The binder in these notes covered a mostly greasy face of its target, formed by neighbouring strands, one side of a helix and a nearby loop, with charged residues around the rim. The target was a class I SAM-dependent methyltransferase from Naasia, and the binder was a nanobody. Nothing here was measured: the structures were modelled, and every verdict on binding was a computational call, drawn from how a structure prediction model scored the interface.

Target sequence: MRSDPASVLDDIDRRWAGERLSRVVDAVVAELPAGRELRLLDCGGDLGHLLAAGRAARGSLDAVYVSASPSAIVRAMKRSGAAGLLADPAREWPVRDGAADVVLCAFAEHRPAEFHRVLTPGGVVVFVAAEADVAALDDDVYPWFEHDQTRTVPAAEGVVSVVRYRRRRRPLSW
Starting nanobody: EVQLVESGGGLVQAGGSLRLSCVASGIILENSKMAWYRQPPGNERDWVATIQGDLTYYADSVKGRFTVSRDNAKNTLYLQMNSLEPEDTATYYCWDIYNMIWGQGTLVTVSS

This is the structural model for those sequences.
């Protein structure tokens, strides 16, 4: 697995700066399960901006930032204090079935079967996506997850939705 | 059943060194993805170092001073801590990333 160029990572960091981050963070934190320490897997894509801010707001996140890019992992670990996990996108994550309470997927590749596998039976996935993409997201995840809540926030690049889904006990058959 | 047991903590003066051990059972560390975390008194756990195959990553606050390593024959993960500072005072934990489980921790106190 190869590192992304610094210019690509710099562009991602610029997109997550300022006003966009604060509104999205508030919505994401509101959708995380309450109570005890959470074991969270972050699908990548934002270089740990959401993890860092969520940890600052919430405190109790045992998080792993997953990426195929060593340079993205380094930035995310330094920013968020989360462990990094280098993972081949063509393979199962090197994480045990049922190990996590939450999967966070912010503008990253959707892997609903993998998300279902790594989540505990009571677990949730929280997506951050453009509002226009939520209907397609529902279709993508339907066999593995049941929609639970949606929060919509304005952002500089349009309207963003934070969508929480509950893990189905068994995936639906078609 | 997976168990992780940390040891090697203690009281040390600033500038000193310690080596922490994490003995694993129920997993084979050779192929494992492991991390060290620390929890300063009254604060959240912070990432210190990760070892994944031949790759190692370090938090900026410890880079150049700490080294993570593995002894496969003893199924033991190590954290060599040099040039210790009072800010390194914490309970240190090893973490098995695959199972997302912690050891019980070992306390390191660095005095001025």
């Amino acid at each position: 697995m190869r590192s992304d160029p610094a210019s690509v990572l710099d562009d991602i960091d610029r997109r997550w700066a300022g006003e966009r981050l604060s509104r999205v963070v508030d919505a994401v934190v509101a959708e995380l399960p309450a109570g005890r320490e959470l074991r969270l897997l972050d699908c990548g894509g934002d270089l740990g901006h959401l993890l860092a801010a969520g940890r600052a707001a919430r405190g109790s996140l045992d998080a792993v930032y997953v990426s195929a890019s060593p340079s993205a992992i380094v930035r995310a670990m330094k920013r968020s204090g989360a462990a990094g996990l280098l993972a081949d996108p063509a393979r199962e994550w090197p994480v045990r079935d049922g190990a996590a309470d939450v999967v966070l997927c912010a503008f990253a590749e959707h892997r609903p079967a993998e998300f279902h596998r790594v989540l505990t039976p009571g677990g949730v996935v929280v997506f951050v996506a453009a509002e226009a993409d939520v209907a397609a997201l529902d279709d993508d995840v339907y066999p593995w997850f049941e929609h639970d809540q949606t929060r919509t926030v304005p952002a500089a690049e349009g309207v963003v939705s934070v969508v929480r889904y509950r893990r189905r006990r068994r995936p639906l058959s078609w | 059943e997976v168990q992780l047991v940390e040891s090697g903590g203690g009281l040390v003066q600033a500038g000193g060194s310690l080596r922490l051990s994490c003995v694993a059972s129920g997993i084979i560390l050779e192929n494992s993805k492991m991390a060290w975390y620390r929890q300063p008194p009254g604060n959240e756990r912070d990432w210190v170092a990760t070892i994944q195959g031949d790759l190692t990553y370090y938090a900026d606050s410890v880079k150049g001073r700490f080294t993570v390593s593995r002894d496969n024959a003893k199924n033991t993960l190590y954290l060599q801590m040099n040039s210790l500072e009072p800010e390194d005072t914490a309970t240190y934990y090893c973490w098995d990333i695959y199972n997302m489980i912690w050891g019980q921790g070992t306390l390191v106190t660095v005095s001025s």

Residues are numbered sequentially along each chain, so the nanobody numbers follow no antibody scheme. On the target, L85 and its strand neighbours A82 to L86 lay at the centre, beside V64 and L41. V74 and M77 offered a greasy helix face, and P94, V95 and R96 formed a loop. In the starting model, the binder's CDR3 reached V64, L85, that loop and R39, while Y57 in CDR2 covered the helix. Framework residues R45 and D46 made salt bridges at the charged rim. Each candidate below was built on the running best, the strongest design so far by prediction.

The first candidate carried N99->W, in CDR3. Versus the running best, the W99 variant was probably the weaker binder, by prediction. N99 had hydrogen-bonded to the target's R96 through both its backbone and its side chain. The model settled on no clear placement for W99, but a bulky, mostly nonpolar ring was likely a poor substitute for a small polar group beside an arginine. N99 stayed.

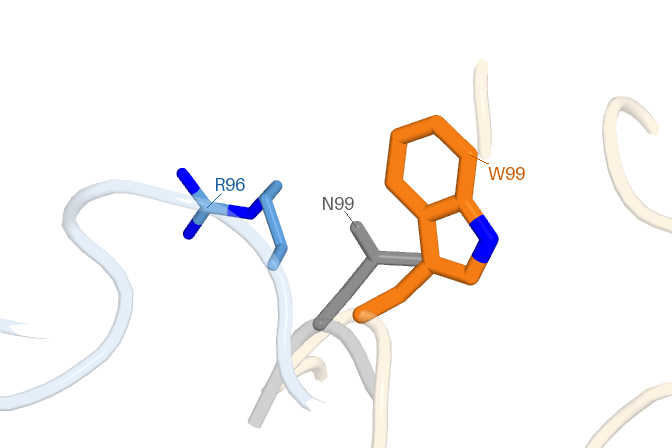
Close-up of N99->W laid onto the earlier design's pose, with the old side chain in gray, the new one in orange and the target's R96 in blue. Here and below, any dashes link polar atoms that lie close in one sampled model; the discussion ignores those that don't recur across predictions.

The next candidate paired I97->L with Y98->R, both in CDR3. With the two swaps in place, the binder was predicted to underperform the running best. I97 had packed against V64 and L85, and Y98 against P94, V95 and R96, with a backbone-to-backbone hydrogen bond to R96. The new contacts could not be read reliably. Placing R98 near R96 may have set like charges against each other, though the pair alone could not assign the blame. Neither swap was kept.

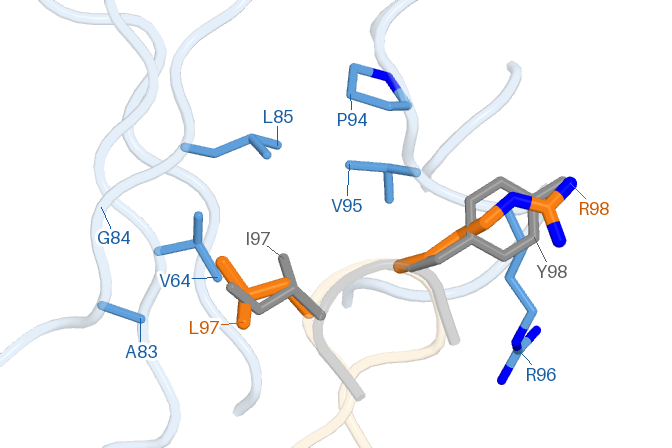
Close-up of I97->L and Y98->R, with target residues V64, A83, G84, L85, P94, V95 and R96.

Next came Y57->G, in CDR2. After Y57->G, the binder was predicted to bind more loosely. Y57 had laid its ring against V74 and M77 on the target's helix. Glycine has no side chain to cover that greasy face, which probably explains the loss, although the variant's own pose was uncertain. Y57 stayed.

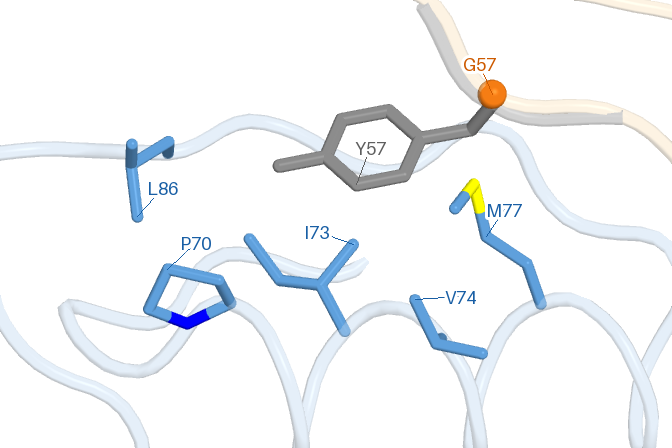
Close-up of Y57->G laid onto the earlier design's pose, with target residues P70, I73, V74, M77 and L86.

Another candidate joined T50->F in CDR2 to M100->D in CDR3. Upon this double swap, the complex with the target was predicted to form less readily. T50 had made only slight contact with M77, A83 and G84, whereas M100 had packed on R39, L41, A99 and A100 and hydrogen-bonded to R39 through its backbone. An acid at 100 would have given up greasy contact, a plausible cost, but F50 could equally have contributed. With no dependable pose, the two could not be separated, and both were dropped.

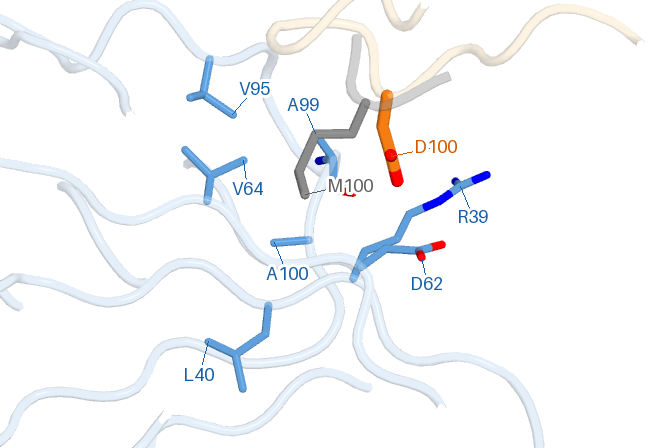
Close-up of M100->D laid onto the earlier design's pose, with target residues R39, L40, D62, V64, V95, A99 and A100.

Position 98 in CDR3 was then changed by itself, as Y98->W. Incorporating Y98->W was predicted to reduce affinity. The tyrosine had packed on P94, V95 and R96. Tryptophan is also aromatic, so aromaticity alone was evidently not enough; its larger size may have fitted this loop poorly, but no trustworthy pose was available to check. Y98 stayed.

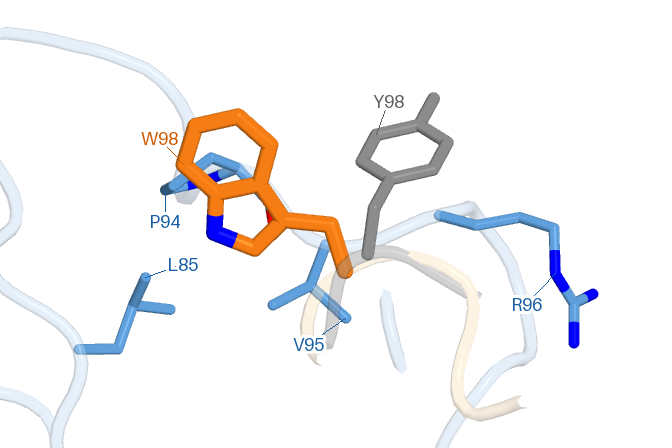
Close-up of Y98->W laid onto the earlier design's pose, with target residues L85, P94, V95 and R96.

The next candidate carried G53->E, in CDR2. Versus the running best, the E53 variant was probably the stronger binder, by prediction, and it became the new running best. Yet neither G53 nor E53 held a lasting contact with the target. Elsewhere the model even lost some contacts, including the backbone pairing of the binder's W47 with G81. The contacts therefore do not explain this gain.

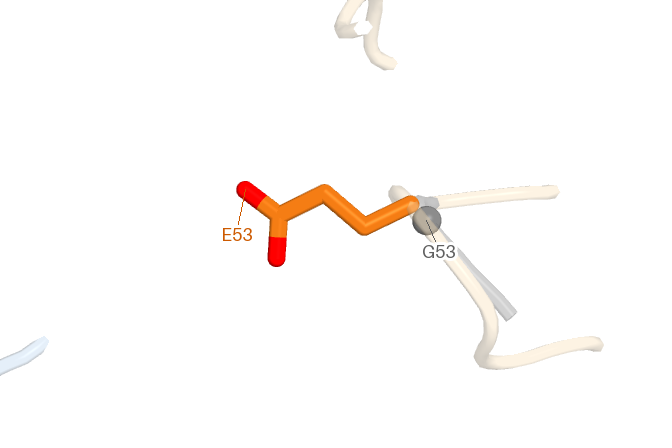
Close-up of G53->E, with no target residue near enough to be drawn.

On that background, CDR3 received N99->E. With N99->E in place, the binder was predicted to underperform the running best. N99 had been hydrogen-bonding to R96. Glutamate carries the charge opposite to arginine's, so a salt bridge might have been hoped for, but none could be confirmed in an unclear pose. Opposite charge was apparently no replacement for what asparagine offered, and N99 stayed.

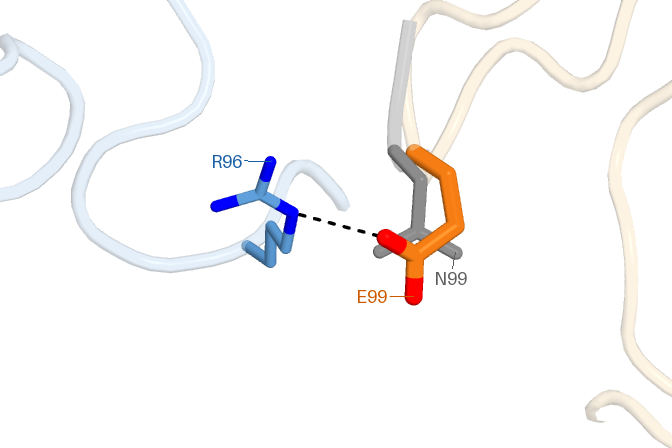
Close-up of N99->E, with target residue R96.

A double candidate followed, with L55->P in CDR2 and N99->K in CDR3. After these swaps, the binder was predicted to bind far more loosely. L55 had only brushed L86, while N99 had hydrogen-bonded to R96. K99 would have brought a positive charge towards another positive charge, and proline may have disturbed the loop. The model gave no firm pose and the swaps were not tested apart, so the large loss belongs to the pair. Both were discarded.

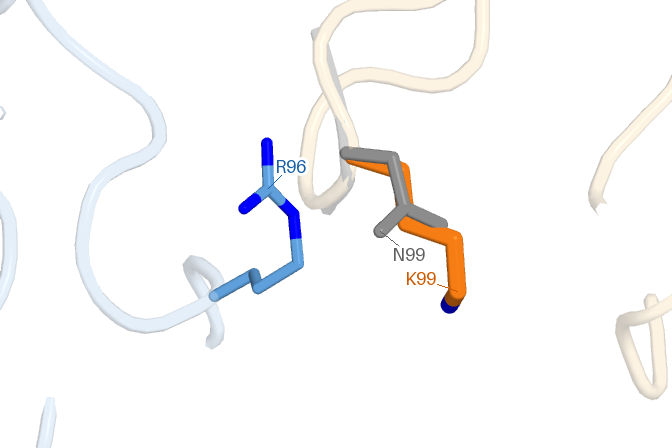
Close-up of N99->K laid onto the earlier design's pose, with target residue R96.

CDR3 was changed again with Y98->H. Upon Y98->H, the complex was predicted to form about as readily as before. H98 kept the packing on P94, V95 and R96 and the backbone pairing with R96. A smaller aromatic ring seemingly did much the same job. With no advantage predicted, Y98 was retained.

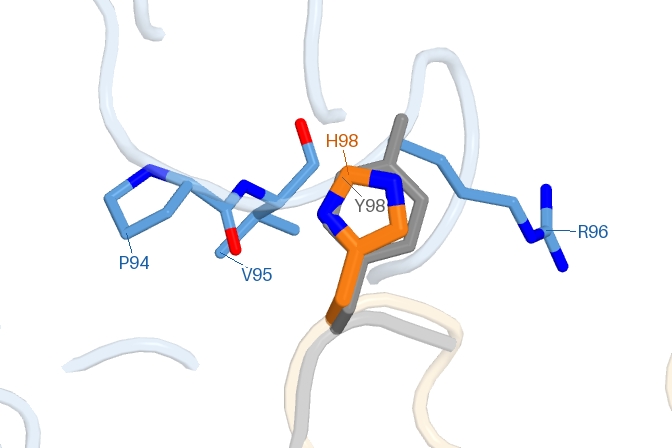
Close-up of Y98->H, with target residues P94, V95 and R96.

In CDR2, the next swap was Y57->F. Incorporating Y57->F was predicted to boost affinity, and F57 was carried forward beside E53. Both rings packed on V74 and M77; the swap removed only a hydroxyl. That group had no recorded hydrogen bond to the target, so a wholly nonpolar ring perhaps suited this greasy helix better.

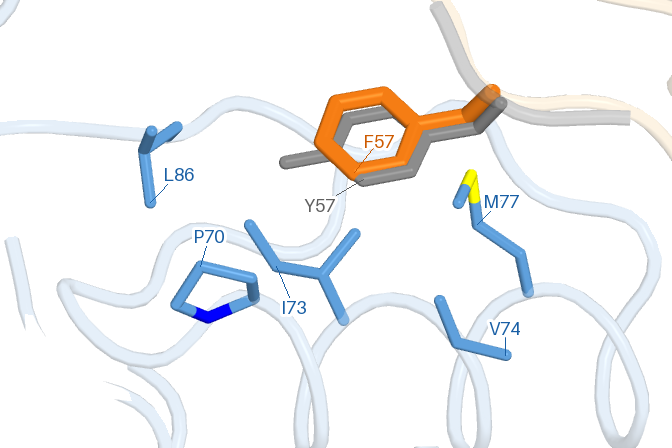
Close-up of Y57->F, with target residues P70, I73, V74, M77 and L86.

The following candidate carried M100->W, in CDR3. Versus the running best, the W100 variant was probably an equally good binder, by prediction. W100 still packed on R39, L41 and A99, and it added L40, D62 and V64. Meanwhile the binder lost R45's salt bridge with D62, I97's packing on L85 and N99's hydrogen bond to R96. The broader contact may have been offset by those losses. M100 remained.

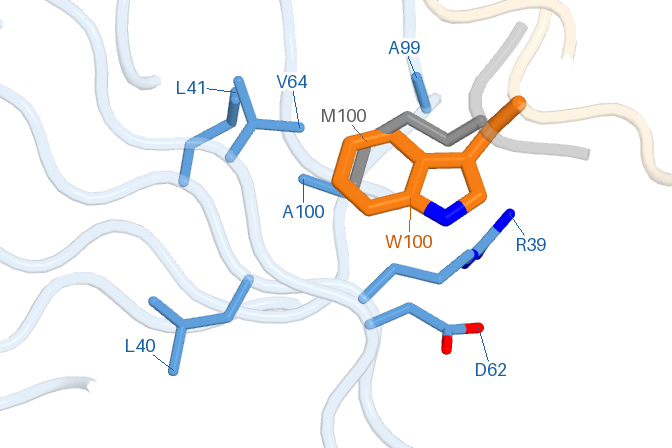
Close-up of M100->W, with target residues R39, L40, L41, D62, V64, A99 and A100.

Next, I97->L was tried alone in CDR3. With I97->L in place, the binder was predicted to match the running best. I97 had packed on V64 and L85; L97 touched more residues around them, but only lightly. The two side chains are similar in size and equally greasy, which fits the small effect. I97 was kept.

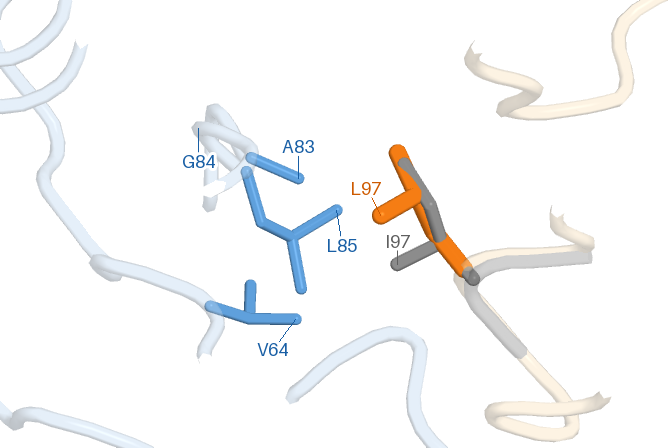
Close-up of I97->L, with target residues V64, A83, G84 and L85.

The same I97->L was then combined with K33->F in CDR1. After the double swap, the binder was predicted to bind tighter, and both changes were carried forward. K33 had packed on L85 and P94, whereas F33 lay against A83, G84 and L85, and L97 now packed on L85 and V95. Since I97->L alone had made little difference, the gain depended on F33, either by itself or together with L97. An uncharged ring probably suited this greasy strand better than lysine.

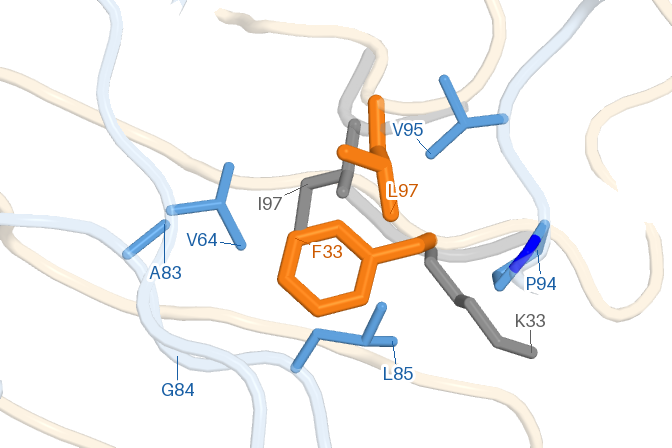
Close-up of K33->F and I97->L, with target residues V64, A83, G84, L85, P94 and V95.

Another CDR3 candidate carried Y98->G. Upon Y98->G, the complex was predicted to form less readily. G98 kept the backbone pairing with R96 but lost the packing on P94, V95 and R96. This suggests that the backbone bond could not stand in for the ring. Y98 stayed.

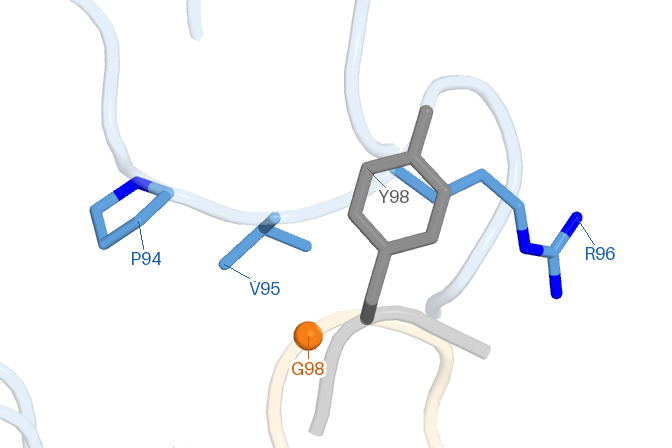
Close-up of Y98->G, with target residues P94, V95 and R96.

CDR1 then received I28->T. Incorporating I28->T was predicted not to alter affinity appreciably. Neither residue made a lasting contact with the target, so a small effect was unsurprising. I28 was retained.

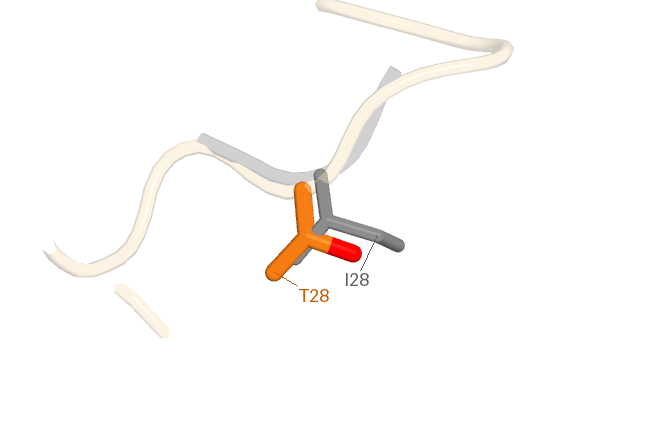
Close-up of I28->T, with no target residue near enough to be drawn.

M100->W was tried again in CDR3, now on the background holding F33 and L97. Versus the running best, the W100 variant was probably the stronger binder, by prediction, and it was carried forward. M100 had packed on R39, A99 and A100; W100 packed on R39, L41, D62, V64 and A99. That wider contact may have outweighed the lost hydrogen bonds from N99 to R96 and from W102 to D62. The same swap had made little difference earlier, so its value appeared to depend on its surroundings.

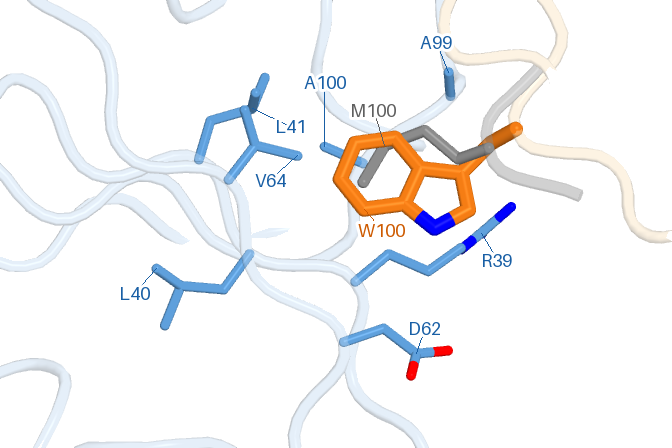
Close-up of M100->W on the later background, with target residues R39, L40, L41, D62, V64, A99 and A100.

This was the best design overall, predicted to bind far better than the starting nanobody. It carried K33->F, G53->E, Y57->F, I97->L and M100->W.

Best design: EVQLVESGGGLVQAGGSLRLSCVASGIILENSFMAWYRQPPGNERDWVATIQEDLTFYADSVKGRFTVSRDNAKNTLYLQMNSLEPEDTATYYCWDLYNWIWGQGTLVTVSS

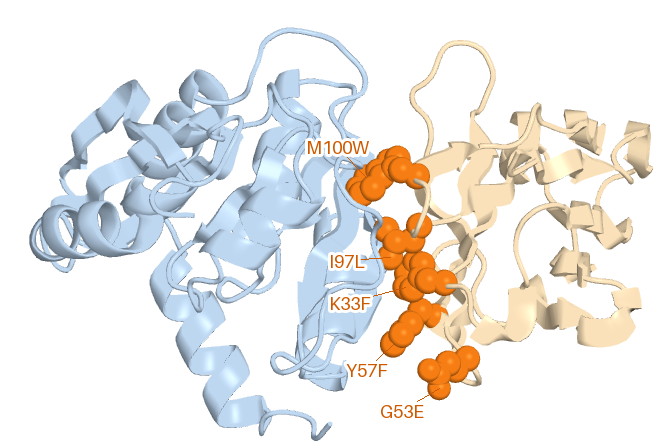
The whole final complex, with the target in pale blue, the binder in pale orange and the side chains that differ from the start as orange spheres.

What does this target want from a binder? The predictions favor greasy, well-filled contact at its centre. At 57, an aromatic ring belongs against V74 and M77, with phenylalanine preferred to tyrosine and glycine a poor choice. At 33, phenylalanine looks better than lysine against the strand around L85, though it was tested only alongside L97. Position 97 accepts either isoleucine or leucine. At 100, a broad tryptophan can help on the right background; aspartate is doubtful, having been tried only with F50.

At 98, the loop of P94, V95 and R96 favors a ring of moderate size: tyrosine or histidine, rather than tryptophan or glycine. Arginine there is suspect, but was tested only in a pair. At 99, asparagine is the safest choice, since tryptophan and glutamate both fared worse and lysine failed alongside P55. Its hydrogen bond to R96 cannot be the whole story, because the best design lost that bond. Glutamate at 53 is favored for reasons the contacts do not reveal. At the rim, R45 and D46 kept salt bridges with E37 and R55 in the final model; they were never varied, so keeping them is a sensible precaution rather than a tested rule.